The target is Salmonella pathogenicity island 2 protein C from Sodalis, or possibly one domain of it, and the binder is a 93-residue miniprotein.

Target sequence: MLNKFRSVPFLDNIHLSEKGDMVLMSIDNLPAQVYVSTLSFYFTILLDDTKNLSDTSMHYLTLLLAAHPDIHDYAVQLTAAGIWLGCYYDETLTNEALATELEKQLALARYLTNVVASLCITSQEARHEVEL

Starting binder: SEEIKELVKKLVEEFLKNKNLKIKFSYSPDEDYRVKIVPVYRDGKALVIFVVQDKDGNVYVFKFTEKDNTLTELSDDEYKELNKLVEEFLKNQ

A model of the two together, with the target as the first chain:
Amino acid sequence: MLNKFRSVPFLDNIHLSEKGDMVLMSIDNLPAQVYVSTLSFYFTILLDDTKNLSDTSMHYLTLLLAAHPDIHDYAVQLTAAGIWLGCYYDETLTNEALATELEKQLALARYLTNVVASLCITSQEARHEVEL
Amino acid sequence: SEEIKELVKKLVEEFLKNKNLKIKFSYSPDEDYRVKIVPVYRDGKALVIFVVQDKDGNVYVFKFTEKDNTLTELSDDEYKELNKLVEEFLKNQ
């Protein structure tokens, strides 16, 4: 599996986590974490290192992803480490097909980074307004 | 669209078993329907939007909330908001 990722030119710094439970890397300078299973891997890209979205912002993000045309089945994870865009891939993908699919995921991640940043700013503004 | 609701119920059952890639690969692209699955996870529980398109291009959207185990089709107001978001997304491209 690691050799497959090493063949993709925009993936860098590929190594196992300290626990060995995931593969760590950079995708075009974004942090990525990959969870490998028997038949598939779950490729995640960090969108934002804040973990707090309001319920309203989370609903907006979910509907936006649903409204996005031609987007494959992507998932979003809100974790202690931040907000991640994930996609499952079949481990039998060719190296060329994988590179093509990861380019699509990266493009979406770049777009969503801007959306999430806007949502976090709006949530902070709402909190400050209430405190006043 | 009782037929669509039955399809989505089956998709929810498969989602709950696996919560991963297996849902995508168990749904064949040569079926009568195209399905998009949008899970968003917080606190280990998912909010999942299912977008179902039939052969005629009709779109049906369902929301499953794992925390309270409810499956509902979007309301008319939620469809209007979804369409507004589509328009706003396209303007910002």

The site on the target pairs a largely hydrophobic helix, around Met58 to Ala67, with a strand edge at Ala75 to Leu78 and nearby loops. The binder's first strand runs along that edge, while its second helix rests against the target helix.

All structures and outcomes here are computed predictions, not laboratory measurements. Each mutant is built on and compared with the baseline, the best design so far.

## Mutant 1: E78R

Problem: Glu78, in the binder's second helix, grazes target His59. What does reversing its charge with E78R do?

Solution: The mutant scores below the baseline. Arg78 only brushes target Tyr60 and Leu63. Despite some new packing nearby, binder Leu85 and Val86 lose contacts with the target helix, which may explain the drop.

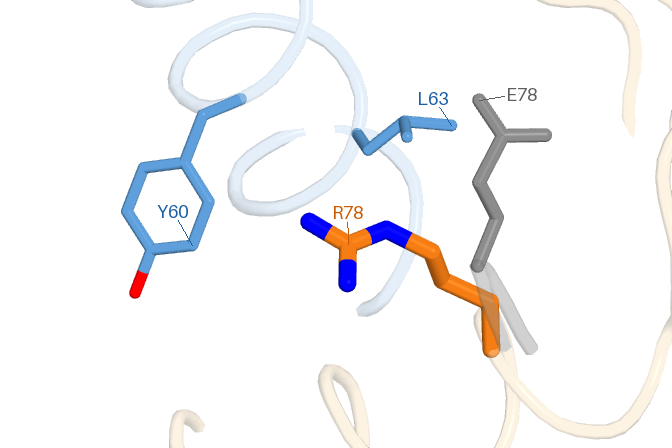
E78R, with the old side chain in gray, the new one in orange, and target Tyr60 and Leu63 in blue. These views use one predicted model apiece and draw its polar contacts as dashes; some don't hold up in repeat predictions, and the text doesn't count them.

## Mutant 2: L21P

Problem: Leu21 sits in a binder loop, in faint contact with target Tyr88. How does L21P fare?

Solution: It ranks far better and becomes the baseline. Pro21 makes a backbone hydrogen bond to target Tyr88, binder Lys22 meets target Tyr42, and binder Lys24 forms a salt bridge with target Asp73. Proline restricts backbone motion, so it probably holds the loop in a shape that suits this surface.

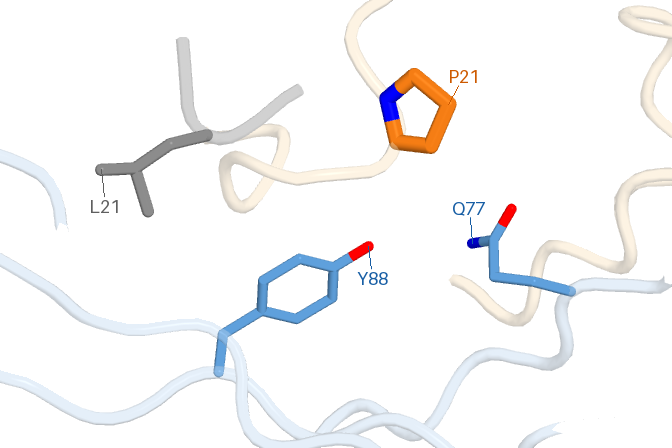
L21P beside target Gln77 and Tyr88.

## Mutant 3: I49T

Problem: Ile49, on the binder's second strand, lies against target Thr62 and Ala66. What follows from the smaller, polar swap I49T?

Solution: The ranking is about the same, and the baseline stays. Thr49 hydrogen-bonds to target Thr62, perhaps offsetting the lost hydrophobic contact.

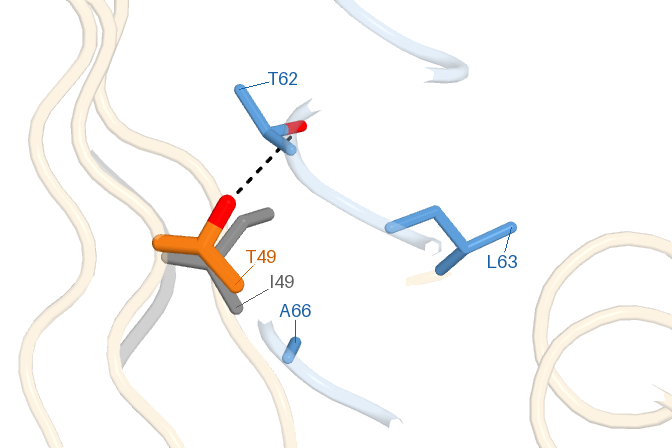
I49T with target Thr62, Leu63 and Ala66.

## Mutant 4: F25R

Problem: Binder loop residue Phe25 has no lasting contact with the target. What happens with F25R?

Solution: The modelled interaction gets weaker. Arg25 only skims target His72 and Asp73, while binder Lys24 loses its salt bridge to the latter. The swap seems to unsettle the loop without supplying a replacement contact.

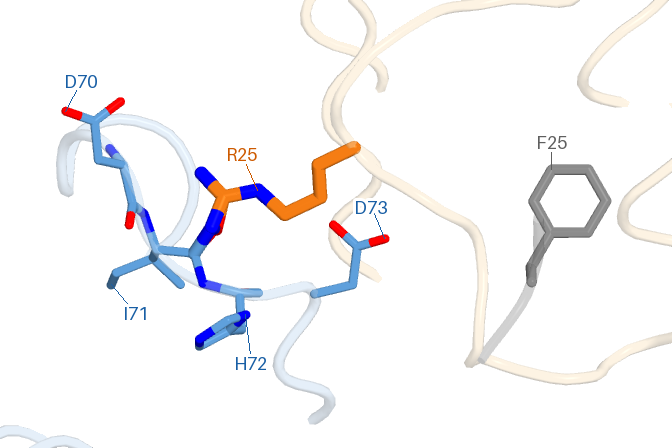
F25R near the target loop from Asp70 to Asp73.

## Mutant 5: K36F

Problem: Lys36, on the binder's first strand, hydrogen-bonds to the backbone of target Leu65, Ala66 and His68. How does K36F compare?

Solution: It ranks far worse, with no reliable binding pose. Lysine's amino group likely caps the exposed carbonyls at the end of the target helix, something a phenyl ring cannot do.

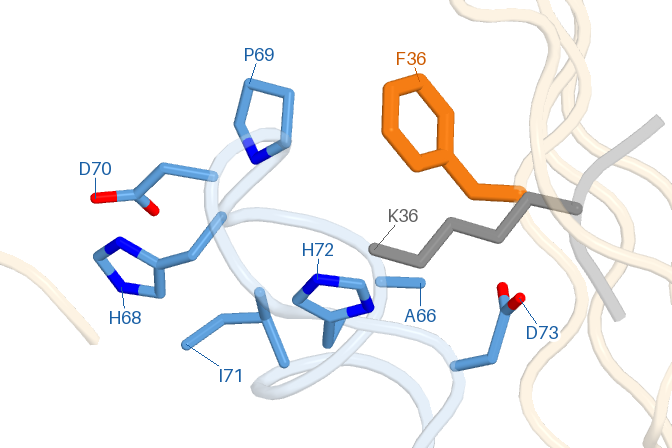
K36F with target Ala66 and the loop from His68 to Asp73.

## Mutant 6: K36L, V40M, Y41H, V86F

Problem: Binder Lys36 caps the target helix, and Val40 nestles among target Met58, Thr62 and Val76. Binder Tyr41 pairs with the target strand, and Val86 meets target Ala67. What do K36L, V40M, Y41H and V86F do together?

Solution: The mutant scores far below the baseline and cannot be placed with confidence. Losing the lysine is a plausible cause, though any of the four swaps could contribute.

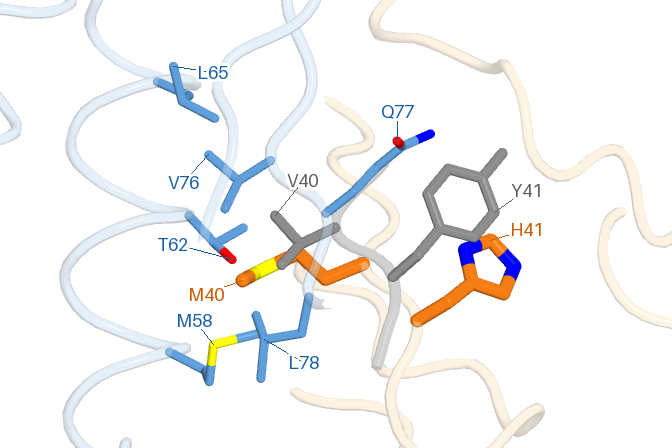
V40M and Y41H amid target Met58, Thr62, Val76 and Gln77.

## Mutant 7: V48I

Problem: Val48, on the binder's second strand, makes no persistent target contact. Does the extra carbon of V48I matter?

Solution: The prediction is essentially unchanged, and the swap is not kept. Ile48 also stays out of the interface.

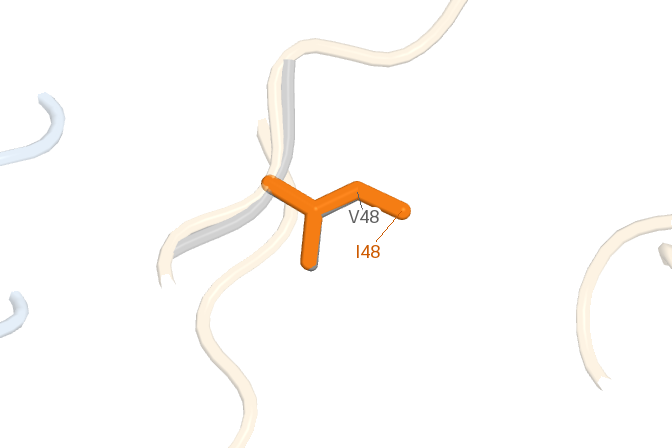
V48I, with no target residue close enough to show.

## Mutant 8: I23Y, K24R, K36L, Y41Q

Problem: In the binder loop, Ile23 grazes target Tyr88, and Lys24 engages target Asp73 and Tyr88. What if I23Y and K24R join K36L at the helix cap and Y41Q in the paired strand?

Solution: This mutant is predicted to bind far more weakly, and no dependable pose emerges. The missing binder Lys36 is again a suspect, but its effect is not isolated.

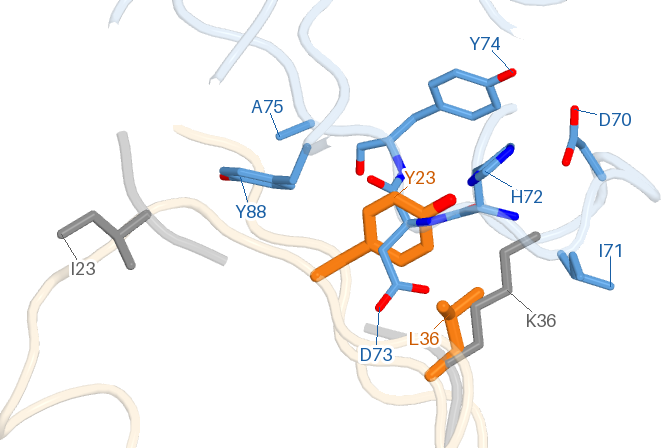
K36L and I23Y, overlaid on the earlier pose, near target Asp70 to Ala75 and Tyr88.

## Mutant 9: K24I

Problem: Binder Lys24 leans on target Tyr88 and pairs its charge with target Asp73. What does the branched, hydrophobic swap K24I bring?

Solution: It underperforms in silico. Ile24 finds no stable contact, and binder Pro21 loses its hydrogen bond to target Tyr88. The salt bridge may have been tethering the loop.

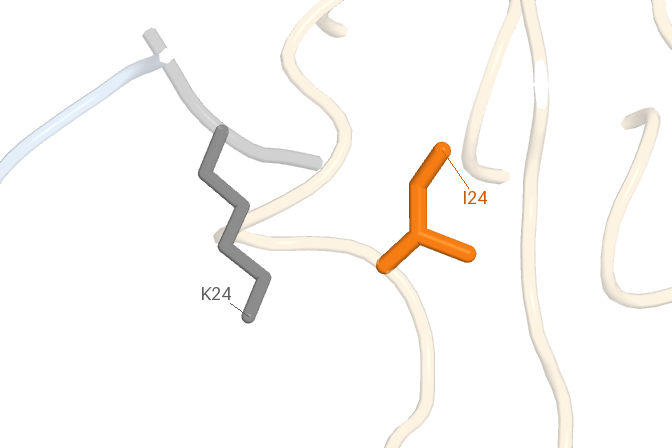
K24I, with no target residue in drawing range.

## Mutant 10: V40Y

Problem: Val40, on the binder's first strand, sits among target Met58, Thr62 and Val76. How does this patch respond to V40Y?

Solution: The modelled interaction gets much weaker. Tyr40 touches the same residues, but the pose shifts and binder Leu82 and Leu85 lose contacts with the target helix. The ring is probably too bulky and levers the binder out of position.

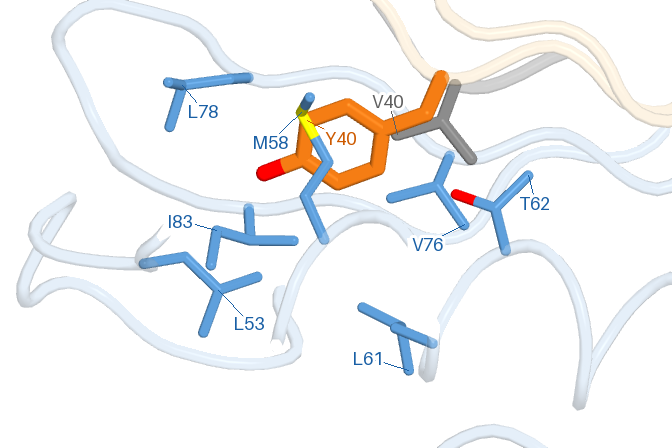
V40Y among target Met58, Thr62, Val76 and their neighbors.

## Mutant 11: K24L

Problem: K24L puts leucine in place of the binder lysine that contacts target Asp73 and Tyr88. Where does it rank?

Solution: It ranks worse. Like isoleucine, Leu24 makes no lasting contact, and the hydrogen bond from binder Pro21 disappears. Two hydrophobic shapes with the same result suggest that lysine's charge and reach are what count.

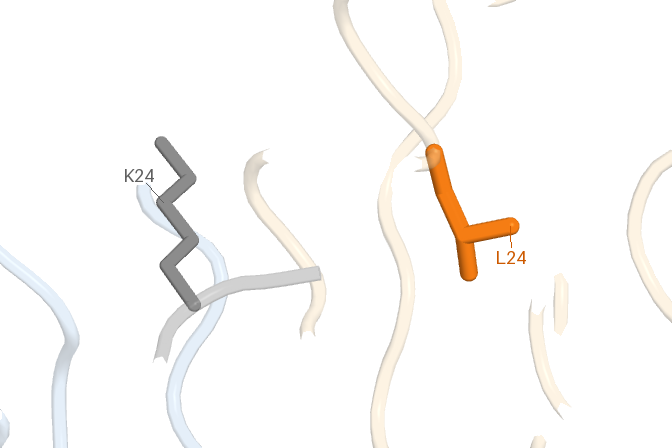
K24L, with no target residue near enough to draw.

## Mutant 12: K22W, I23W, P39D, F89V

Problem: Binder Lys22 touches target Tyr35 and Tyr42, and Ile23 brushes target Tyr88. Binder Pro39 rests on target Ala75 and pairs with target Val76, while Phe89 covers target Leu64, Ala67, His68, Pro69 and Tyr111. What comes of K22W, I23W, P39D and F89V?

Solution: The combination scores far below the baseline. Trp22 meets target Ser40, Trp23 finds no partner, and the loop loses its salt bridge. Asp39 keeps only the backbone bond, and Val89 scarcely reaches its patch. Several of these losses probably add up.

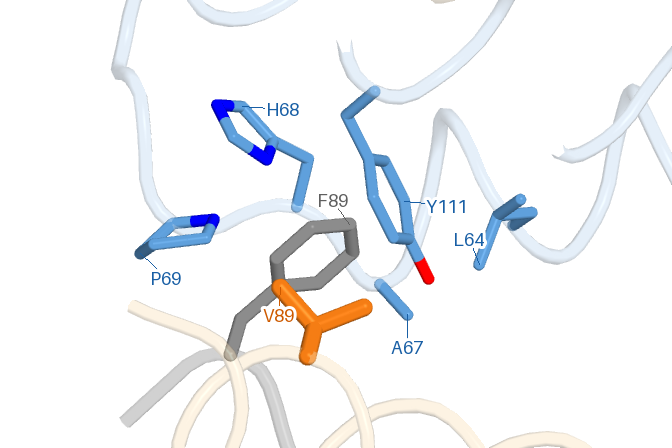
F89V facing target Leu64, Ala67, His68, Pro69 and Tyr111.

## Mutant 13: N18T, K19R, F25R, I49T

Problem: Asn18, in the binder's first helix, and loop residues Lys19 and Phe25 lack steady target contacts, while Ile49 lies on target Thr62 and Ala66. How do N18T, K19R, F25R and I49T fare together?

Solution: The mutant outperforms the baseline in silico and replaces it. Arg25 forms a salt bridge with target Asp73, Thr18 and Arg19 graze target Tyr88, and Thr49 keeps only light contact. The loop rearranges, with binder Asn20 against target Tyr88 and binder Pro21 and Lys22 against target Asp73, although Pro21 gives up its hydrogen bond. Alone, F25R ranks worse and I49T is neutral, so the gain appears to depend on the other swaps or on the combination.

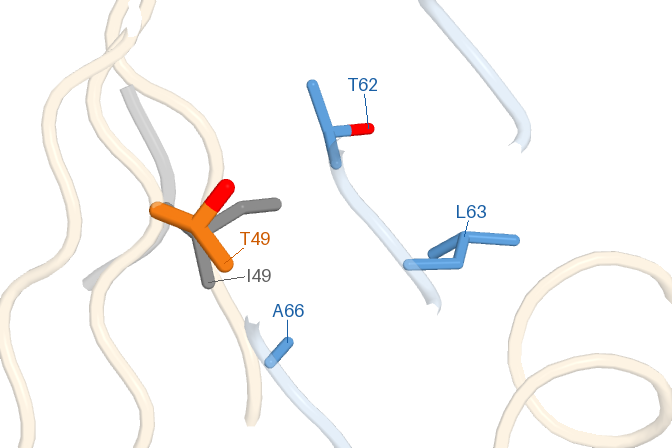
I49T alongside target Thr62, Leu63 and Ala66.

## Mutant 14: Y41I

Problem: Binder Tyr41 makes backbone hydrogen bonds with target Val76 and Leu78 and lies against target Gln77. What is the effect of Y41I?

Solution: The mutant is predicted to bind more weakly. Ile41 retains all of those contacts, so they do not explain the decline.

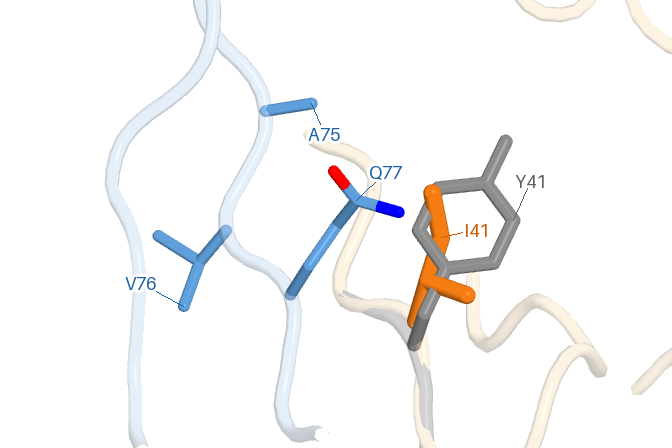
Y41I beside target Ala75, Val76 and Gln77.

## Mutant 15: R19E, Y41L, R42L, L74I

Problem: Binder Arg19 brushes target Tyr88, Tyr41 pairs with the target strand, and Leu74 touches target Leu63. Binder Arg42 forms a salt bridge with target Asp55, bonds to the backbone of target Leu53 and rests on target Met58. What happens with R19E, Y41L, R42L and L74I?

Solution: The design ranks far worse, and its pose is uncertain. Leucine cannot make the polar contacts of Arg42, a possible cause that this group of swaps does not isolate.

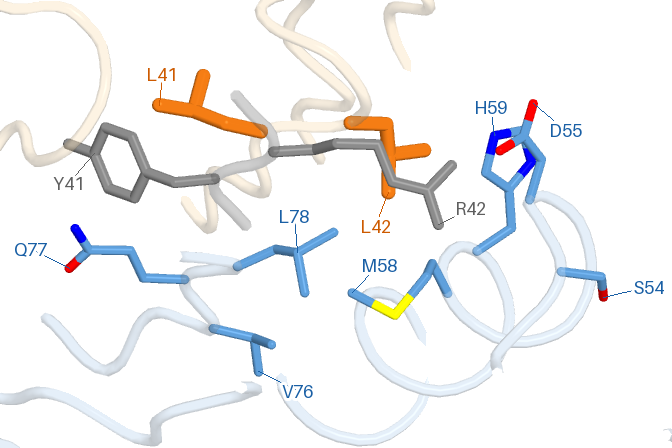
R42L and Y41L near target Asp55, Met58 and Val76 to Leu78.

## Mutant 16: V48I

Problem: Binder Val48 still has no steady target contact. What does V48I do on the current baseline?

Solution: This time it scores below the baseline. Ile48 remains outside the interface, yet binder Lys22 loses contacts and Arg25 loses its salt bridge to target Asp73. The effect is presumably indirect, by a route the contacts do not reveal.

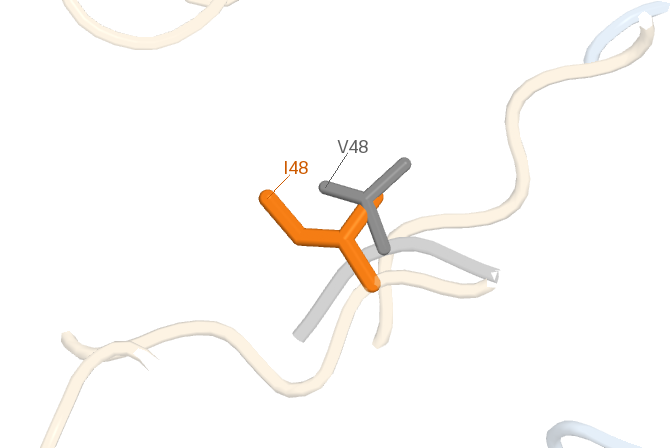
V48I, with no target residue close enough to appear.

## Mutant 17: K22Y, D43L, L82M, V86I

Problem: Binder Lys22 touches target Asp73 and bonds to the backbone of target Tyr88, while loop residue Asp43 skims target Leu78. In the binder's second helix, Leu82 meets target Ala66 and Ala67, and Val86 meets the latter. How do K22Y, D43L, L82M and V86I compare?

Solution: The modelled interaction gets far weaker. Tyr22 lies against target Tyr88, Met82 adds target Leu63, Ile86 keeps its contact and Leu43 has none. Binder Arg25 loses its salt bridge, and Lys36 its bond to target Ile71. The added packing seemingly fails to repay these polar losses.

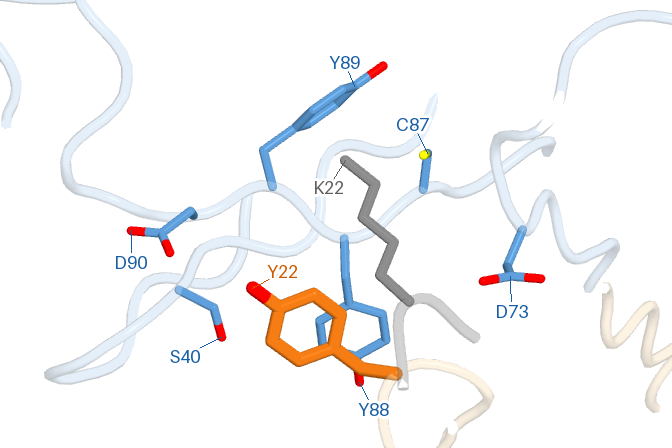
K22Y with target Asp73, Tyr88 and nearby residues.

## Mutant 18: T65E

Problem: Thr65, on the binder's third strand, has no regular target contact. What does adding a negative charge with T65E do?

Solution: It underperforms in silico. Glu65 makes no steady contact either, and binder Lys36 stops touching target His72, which offers little explanation.

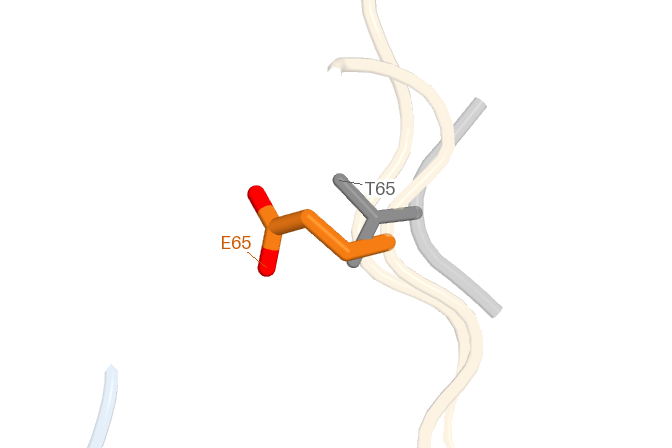
T65E, with no target residue near enough to show.

## What this target wants

The best design is mutant 13, which carries N18T, K19R, L21P, F25R and I49T. It ranks far better than the start, with a confidently predicted interface.

Final binder: SEEIKELVKKLVEEFLKTRNPKIKRSYSPDEDYRVKIVPVYRDGKALVTFVVQDKDGNVYVFKFTEKDNTLTELSDDEYKELNKLVEEFLKNQ

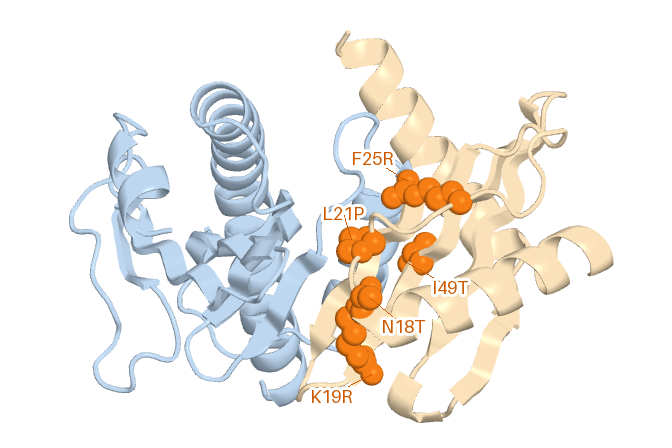
The final complex, with the target in pale blue, the binder in pale orange and the side chains that differ from the start as orange spheres.

The predictions favor a binder strand that pairs with target Val76 and Leu78 through Pro39 and Tyr41, with tyrosine preferred to isoleucine at 41. Along that binder strand, they favor Lys36 to cap the target helix, a compact hydrophobic residue at 40, and probably Arg42 to meet target Asp55. Hydrophobic binder residues Leu74, Leu82, Leu85, Val86 and Phe89 cover the target helix, although none is tested alone.

The clearest predicted gain comes from proline at binder position 21, in the loop facing target Asp73 and Tyr88. That loop does best with a positive side chain placed to reach the aspartate, first Lys24 and later Arg25.

The predictions argue against hydrophobic replacements for binder Lys24 or Lys36 and against a bulky ring at position 40. They also suggest caution at binder positions 48 and 65, where a swap can lower the ranking without touching the target.